Minibinder replacements against a bacterial DUF1844 domain-containing protein

A phenylalanine on a loop, just ahead of a pair of acidic residues, was the most distinctive feature of the site on this target, a bacterial DUF1844 domain-containing protein. The site also took in a helical surface and a loop rich in alanine and proline. All structures and outcomes here were computed by a structure prediction model, and none has been tested at the bench.

Target sequence: MRSEPGPETRDDAAAPPINFSTFILSLASSAAYHMGGFHDEVSGKTSVNLDLAKQSIDILAILEEKTKGNLNEEEASLLTHSLYDLRMKFVEISKK

Starting binder, 89 residues: KLSRRILRKSFEQFRAQYKWAKKRGLEGYAKQVRFPYQYYLSLVREINGDEEEAEKAIKELEEEAGDDEALKALVERAKKALEEYKKRR

The predicted pose of the binder on its target:
């Protein structure tokens, strides 16, 4: 059935939408990856790049400050919790 | 604990992004989207202790994978991580 042009056509033409929480999770996952949190499925290797991990954490911190007072409870909790977890992991794996 | 509702919504948005990327042959972007998959599964498991949601999400990814070897590898790793988590708790 194709009695009206559907979301399938629009989904194919343009990238599907994301919301703020999805954006935060994608950025947080990047930080986690650069701290060795995930295996590359093709190579089987983990990646550690603390400069890039810190950059992602710093960006999240900027977002937390810039969105202060403008997030619902669920969004704020996600952002605060993600920053806490990432910072703790960063400290744990950082060497001087 | 993190909201199950917003985590599930984000998971669905990542799945839509992944399907879109794979359909268009955007393998680099698809790889980037698989990191949020792994992070989502780890949050549901480790932070929320939500075995039901973890099992549901893994099953959905497994059904979606088909011949996608990278997604199949992700699913197998997620299954092992969940099994290991169950032994710990």
């Amino acid at each position: 059935m194709r009695s009206e042009p559907g979301p399938e056509t629009r989904d194919d033409a343009a990238a599907p939408p994301i919301n703020f929480s999805t954006f935060i999770l994608s950025l947080a996952s990047s930080a986690a990856y650069h701290m060795g949190g995930f295996h590359d499925e093709v190579s089987g290797k983990t990646s550690v790049n603390l400069d890039l991990a810190k950059q992602s954490i710093d960006i999240l911190a900027i977002l937390e400050e810039k969105t202060k007072g403008n997030l619902n409870e669920e969004e704020a909790s996600l952002l605060t919790h993600s920053l806490y977890d990432l910072r703790m992991k960063f400290v744990e794996i950082s060497k001087k | 604990k993190l909201s199950r509702r917003i985590l599930r919504k984000s998971f669905e948005q990542f799945r839509a992004q992944y399907k879109w990327a794979k359909k268009r042959g955007l393998e680099g972007y698809a790889k980037q989207v698989r990191f949020p998959y792994q992070y989502y599964l780890s949050l549901v498991r480790e932070i929320n202790g939500d075995e039901e949601e973890a099992e549901k999400a893994i099953k959905e990814l497994e059904e979606e994978a088909g011949d996608d070897e990278a997604l199949k590898a992700l699913v197998e790793r997620a299954k092992k991580a969940l099994e290991e988590y169950k032994k710990r708790r």

The binder's first helix ran from target Glu74, past Thr22, to the target loop spanning Asp12 to Asn19. Its second helix covered target Ser29, Tyr33 and that phenylalanine, Phe38, while its fourth met target His39 and Glu41. Each candidate was built from the current lead, initially the starting binder, and compared with it. All replacements were in the binder.

1. The binder bearing Ile6Ala, Pro36Ala and Leu43Asn was predicted to stick to the target far worse than the current lead. Ile6, in the first helix, had rested against target Ser21 and Glu74. In the second, Pro36 had sat on target Ser26 and Ser29, and Leu43 had grazed target Leu25. The candidate could not be placed reliably on the target. All three replacements removed nonpolar surface, a plausible cost, but this candidate could not separate their effects.

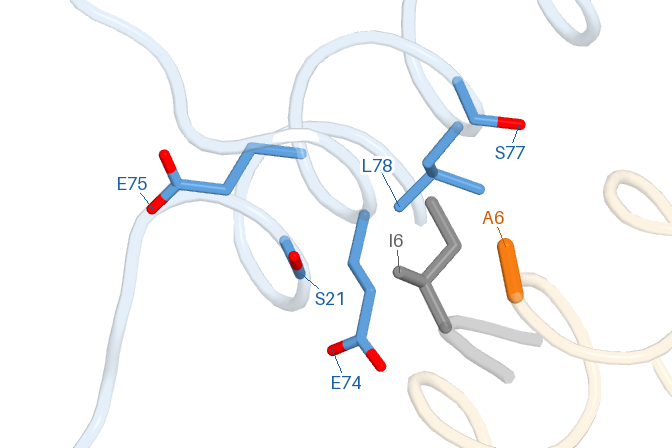
Ile6Ala near target Ser21, Glu74 and Leu78, with the old side chain gray, the new one orange and target residues blue. Here and below, any dashes link polar atoms that lie close in one sampled model; the text follows the consensus of the predictions, so the two can differ.

2. With Tyr37Phe, the modelled binder held the target far less firmly. This second-helix tyrosine had made no consistent contact with the target, yet deleting its hydroxyl left the binding arrangement uncertain. The contacts did not explain the loss.

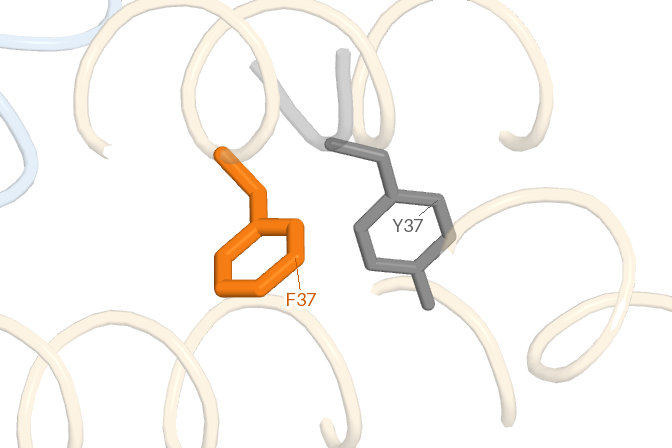
Tyr37Phe, with no target residue close enough to be drawn.

3. Leu74Val — predicted call: worse. Binder Leu74, in the fourth helix, had leaned on target Glu41, and no dependable complex emerged with valine. A side chain that is shorter and less suited to helices may have weakened that edge of the interface in this background.

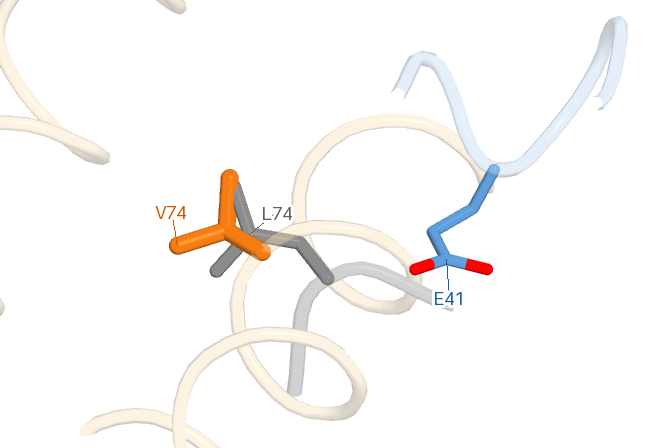
Leu74Val beside target Glu41.

4. The binder bearing Pro36Ala alone was expected to stick far worse than the current lead. The proline ring had fitted against the small side chains of target Ser26 and Ser29, whereas the alanine version had no trustworthy placement. Proline also constrains the backbone, so the starting binder may have relied on either its surface or the shape it gave the second helix.

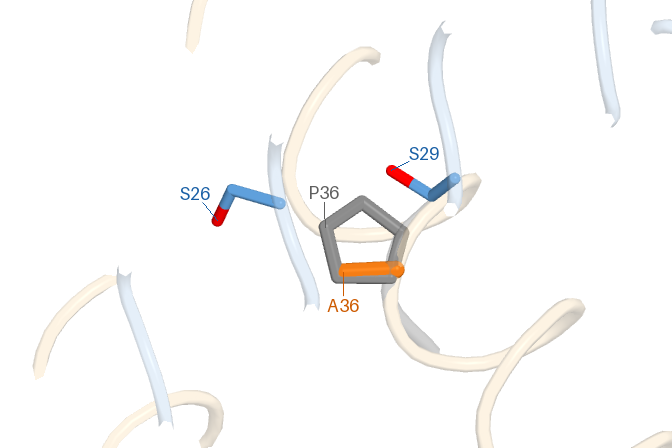
Pro36Ala opposite target Ser26 and Ser29.

5. With Ser10His, Phe14Leu and Arg34Glu, the binder was predicted to hold the target far less firmly. In the first helix, Ser10 had hydrogen-bonded to the backbone and side chain of target Thr22, and Phe14 had covered target Thr22, Leu25 and Ser26. Arg34, in the second, had formed a salt bridge with target Glu41. The new contacts were too uncertain to read. Crowding by histidine, loss of the aromatic face and repulsion between glutamates were all possible causes.

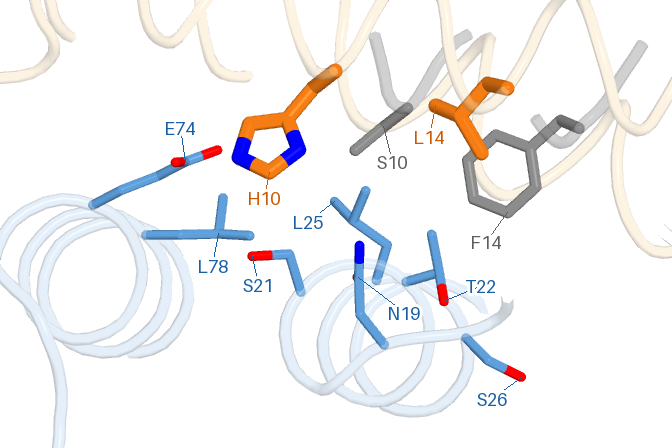
Ser10His and Phe14Leu around target Thr22, Leu25 and Ser26.

6. Leu43Asn — computed call: far worse. Leucine had only brushed target Leu25, too little contact to account readily for the absence of a well-defined complex with asparagine. One inference was that this position needed a nonpolar, helix-favoring residue to support the binder's own fold.

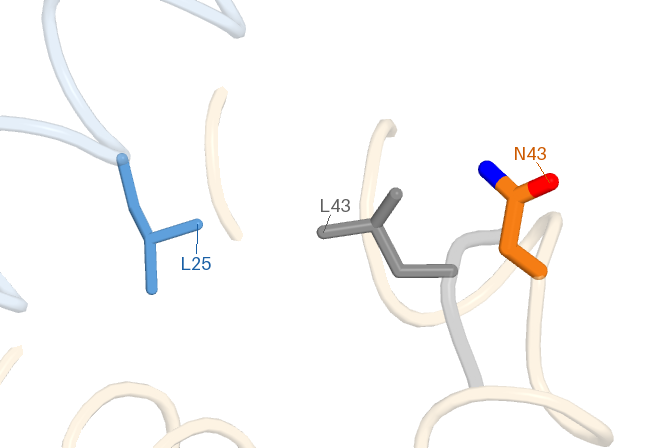
Leu43Asn near target Leu25.

7. The binder bearing Ile6Ala alone was predicted to stick far worse than the current lead. Isoleucine had reached target Ser21 and Glu74, and with only a methyl group left, the binder found no clear seat. The starting binder appeared to need that bulk to steady the beginning of its first helix.

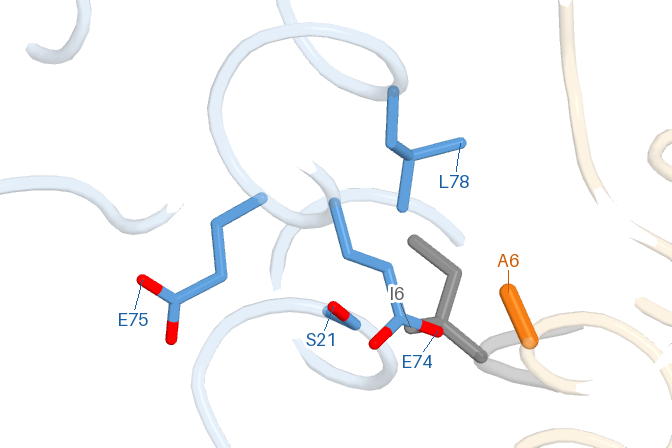
Ile6Ala among target Ser21, Glu74, Glu75 and Leu78.

8. With Gln13Asn, the modelled binder held the target less firmly. From the first helix, glutamine had lain against target Ile18 and Thr22, hydrogen-bonding to Thr22 and the Asn19 backbone. Asparagine still touched target Thr22 but bonded to the Pro17 backbone instead. Binder Ser10 also lost its hydrogen bonds to target Thr22, and binder Leu7 left target Leu25. Shortening the side chain by one carbon seemed to disturb the surrounding polar network.

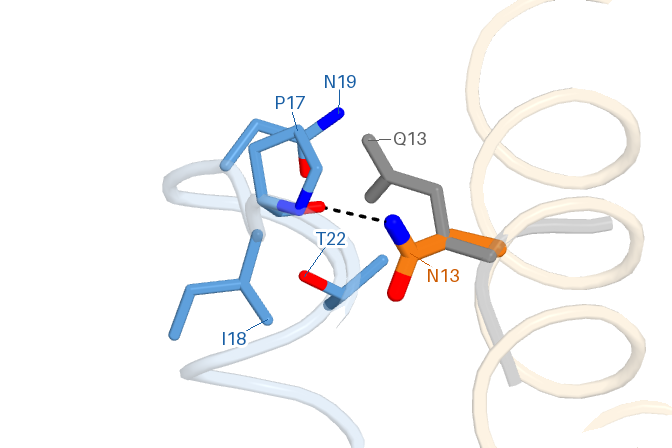
Gln13Asn with target Pro17, Ile18, Asn19 and Thr22.

9. Arg24His — predicted call: far worse. Late in the first helix, arginine had stretched along target Asp12 and Ala13 and hydrogen-bonded to the Asp12 backbone. Histidine gave no reliable bound structure. Being shorter and mostly uncharged, it probably could not hold this acidic stretch of the loop in the same way.

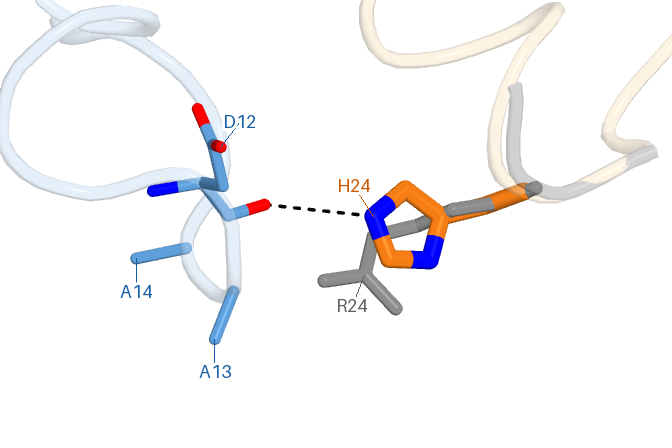
Arg24His beside target Asp12, Ala13 and Ala14.

10. The binder bearing Ser10Asp, Lys31Phe and Ala73Gly was expected to stick far worse than the current lead. Ser10 had bonded to target Thr22, Lys31 in the second helix had paired with target Asp40, and Ala73 in the fourth had touched target Glu41. Where the candidate sat was uncertain. A charge forced against target Thr22, a lost salt bridge or a helix loosened by glycine could each have contributed.

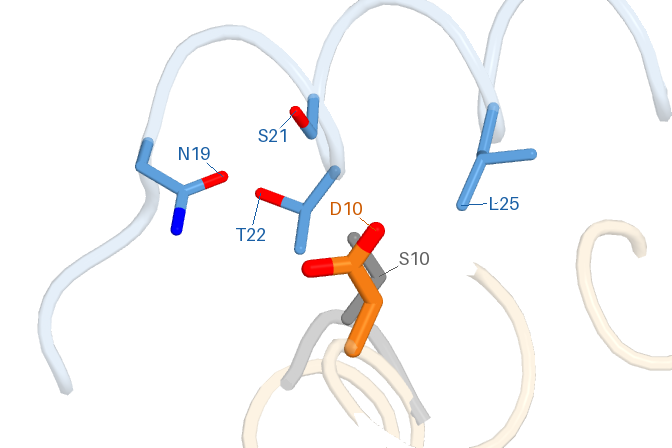
Ser10Asp near target Asn19, Ser21, Thr22 and Leu25.

11. With Pro36Ala, Arg45Met and Leu74Val, the binder was predicted to hold the target more firmly, and it became the current lead with all three replacements. Ala36 only skimmed target Ser29, where proline had met both Ser26 and Ser29. Val74 gave up steady contact with target Glu41, and binder Leu7 came away from target Leu25. Position 45, in the second helix, had no consistent target partner before or after. These contacts did not explain the gain. Since Pro36Ala and Leu74Val had each hurt alone, the combination may have changed how the binder's helices settled together, but Arg45Met was never isolated and could not be given the credit.

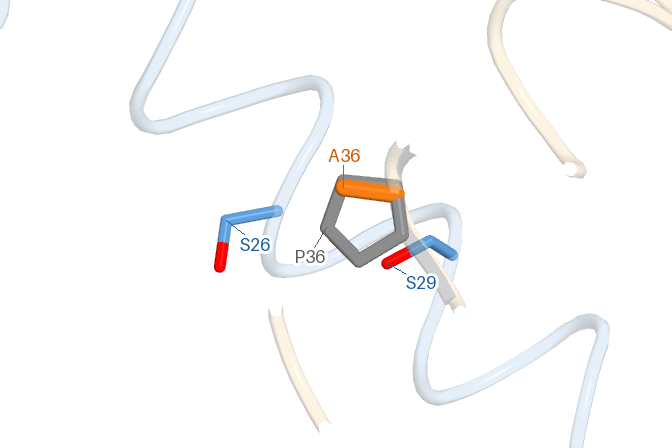
Pro36Ala facing target Ser26 and Ser29.

12. Ile6Ala — computed call: no real difference, so the current lead stayed. Isoleucine now lay against target Glu74 and Leu78, and alanine kept only the Glu74 contact. Binder Arg5 lost its salt bridge to target Glu74, while binder Val74 picked up target Glu41. A replacement that had been very costly in candidate 7 was tolerated here, suggesting that this lead depended less on bulk at position 6.

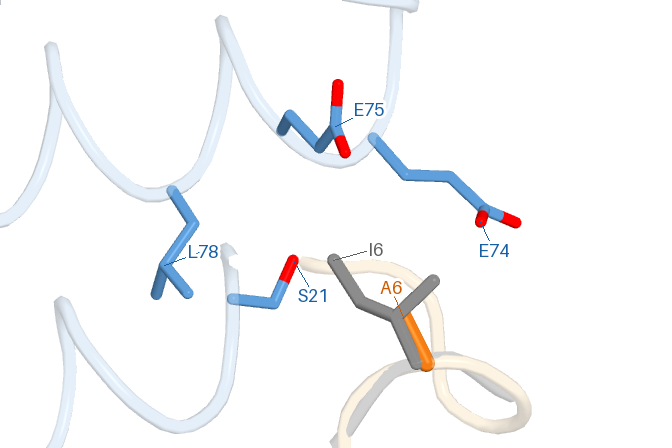
Ile6Ala near target Ser21, Glu74, Glu75 and Leu78.

13. The binder bearing Ser42Glu was predicted to stick better than the current lead, and the replacement was carried forward. Serine, in the second helix, had made no lasting contact with the target. The longer glutamate formed a salt bridge with target Lys89, although it also came near the negative charge of target Asp85. The attraction presumably outweighed the repulsion.

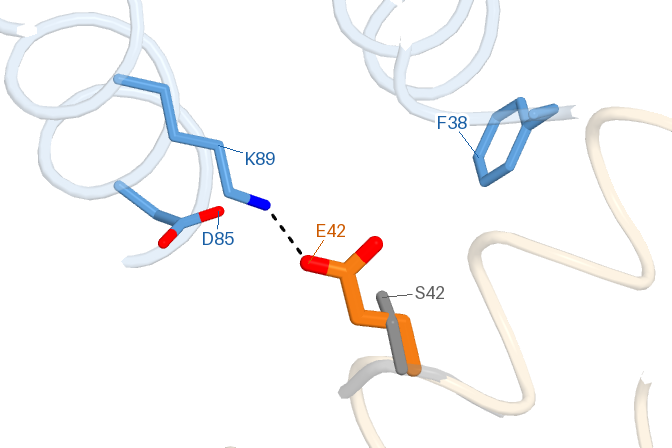
Ser42Glu with target Phe38, Asp85 and Lys89.

14. With Trp20Met, Arg24Tyr and Arg34Asn, the modelled binder held the target far less firmly. Trp20, in the first helix, had spread across target Ala14, Ala15 and Pro16 and donated a hydrogen bond to the Ala13 backbone. Arg24 had by now only grazed target Asp12 and Ala13, while Arg34 still paired with target Glu41. No credible complex remained. Methionine lacks the flat ring and its hydrogen-bond donor, and asparagine lacks the charge, so losses at both target loops were plausible.

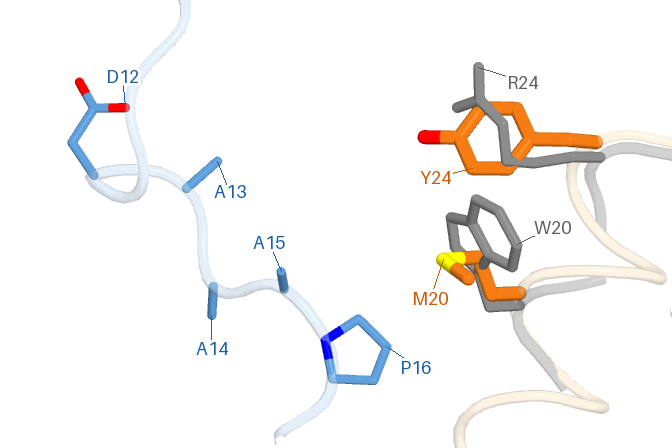
Trp20Met and Arg24Tyr along target Asp12 to Pro16.

15. Arg5Lys, Trp20Tyr and Phe35Leu — predicted call: worse. Early in the first helix, Lys5 failed to keep arginine's salt bridge with target Glu74. Tyr20 still covered target Ala14 to Pro16 but lacked the hydrogen bond to the Ala13 backbone. In the second helix, Leu35 met target Tyr33 and Phe38 as phenylalanine had, and binder Lys31 traded its salt bridge with target Asp40 for a hydrogen bond to Tyr33. The lost polar contacts may have mattered, though no single replacement could be blamed.

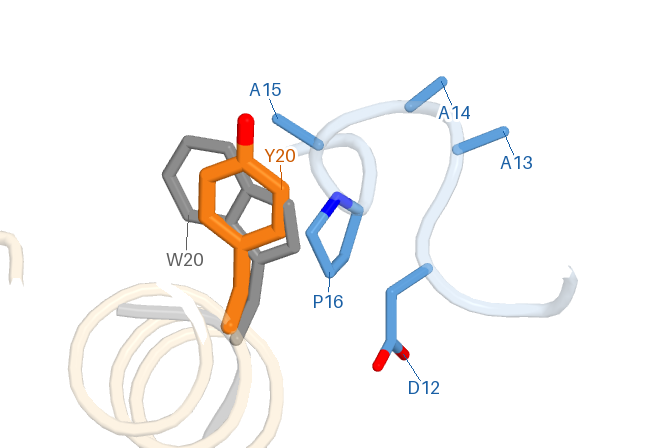
Trp20Tyr against target Ala13, Ala14, Ala15 and Pro16.

16. The binder bearing Lys1Tyr, Gln17Lys and Glu42Gln was expected to stick worse than the current lead. At the binder's tip, lysine had brushed target Ser77 and His81, and tyrosine brushed only Ser77. Gln17, in the first helix, had bonded to the target Pro16 backbone and rested on Ile18, whereas Lys17 scarcely reached Pro16. Neutral Gln42 stayed loosely near target Phe38, Asp85 and Lys89 without a salt bridge, and binder Ala70 lost contact with target Glu41. The result fitted a useful charge at position 42, but the change at position 17 could also have explained it.

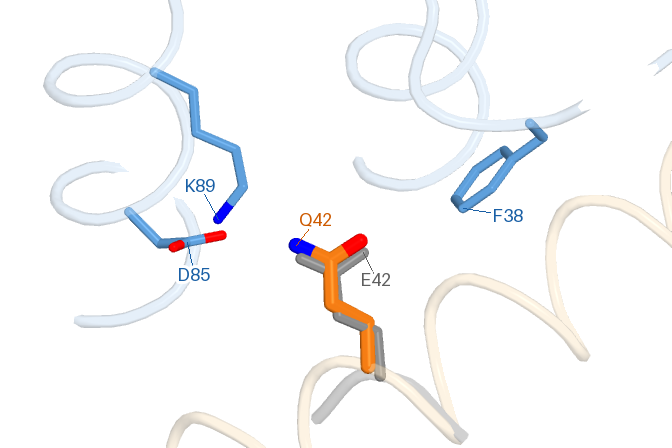
Glu42Gln near target Phe38, Asp85 and Lys89.

17. With Ser10Tyr, Gln13Val and Phe14Thr, the binder was predicted to hold the target far less firmly. The original residues had all converged on target Thr22. Now Tyr10 lay on target Leu25, Val13 lay on target Pro16, and Thr14 had no steady partner. The binder shifted, its Ile6 moving from target Leu78 to Ser21, its Ala16 leaving target Pro16, and its Gln17 losing the bond to that proline's backbone. Dismantling the cluster around target Thr22 probably put the first helix out of register.

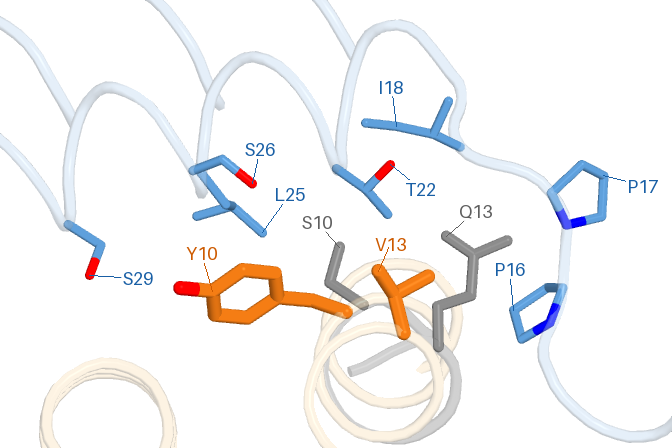
Ser10Tyr and Gln13Val with target Pro16, Ile18, Thr22 and Leu25.

18. Gln13Asn — computed call: far worse. This time asparagine kept a hydrogen bond to target Thr22, but it again exchanged the Asn19 backbone for that of Pro17 and lost Ile18. Binder Ser10 gave up its close fit and side-chain bond with target Thr22 and bonded to Ser21, while binder Ile6 slid from target Leu78 to Ser21 and Glu75. As in candidate 8, glutamine's reach seemed necessary to keep its neighbors aligned.

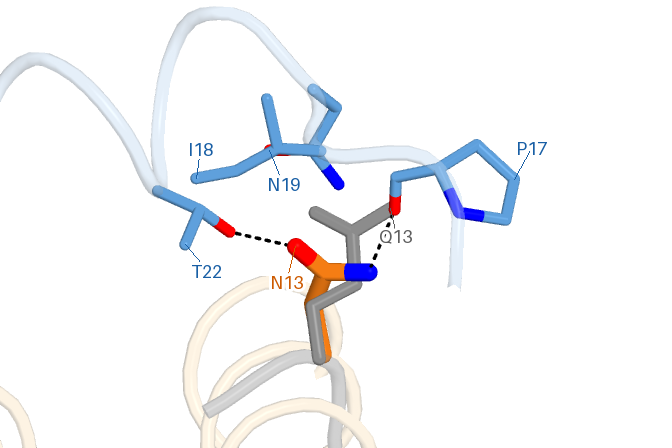
Gln13Asn beside target Pro17, Ile18, Asn19 and Thr22.

The best design overall was candidate 13, which carried Pro36Ala, Ser42Glu, Arg45Met and Leu74Val. It was predicted to bind far better than the starting binder, and its interface was modelled with confidence.

Final sequence: KLSRRILRKSFEQFRAQYKWAKKRGLEGYAKQVRFAYQYYLELVMEINGDEEEAEKAIKELEEEAGDDEALKAVVERAKKALEEYKKRR

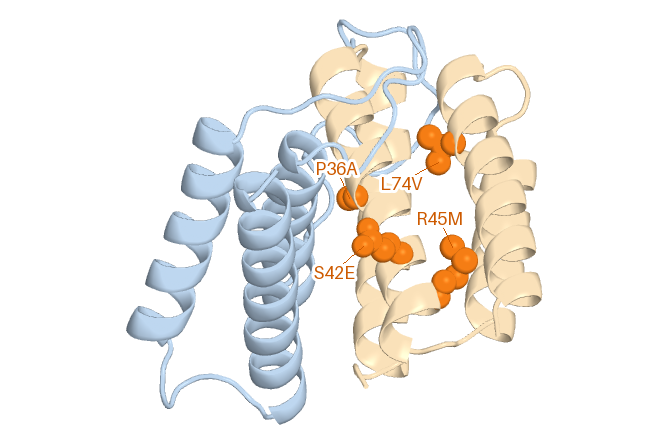
The whole final complex, with the target pale blue, the binder pale orange and side chains that differ from the start as orange spheres.

The predictions favored a first helix fitted closely around target Thr22, with a small hydrogen-bonding serine at binder position 10, a full-length glutamine at 13 and a phenylalanine at 14. Of these, only position 13 was tested alone. Along the target's alanine and proline loop, they favored binder Gln17 and Trp20, which combined surface contact with hydrogen bonds to the backbone, and arginine over histidine at 24. Binder Phe35 and Tyr39 supplied aromatic surface around target Phe38, though Tyr39 was never varied.

Around that center, the favored charges were complementary: binder Arg5, Lys31 and Arg34 opposite target Glu74, Asp40 and Glu41, respectively, and binder Glu42 reaching target Lys89, the only gain traced to a single replacement. The predictions argued against shortening binder Gln13 and, less directly, against bulk or charge at position 10 and the loss of salt bridges. They also disfavored Tyr37Phe and Leu43Asn, despite little or no target contact there. Smaller residues at binder positions 6, 36 and 74 were costly alone in the starting binder but acceptable in combination with other changes, so those positions were best judged within the design that would carry them.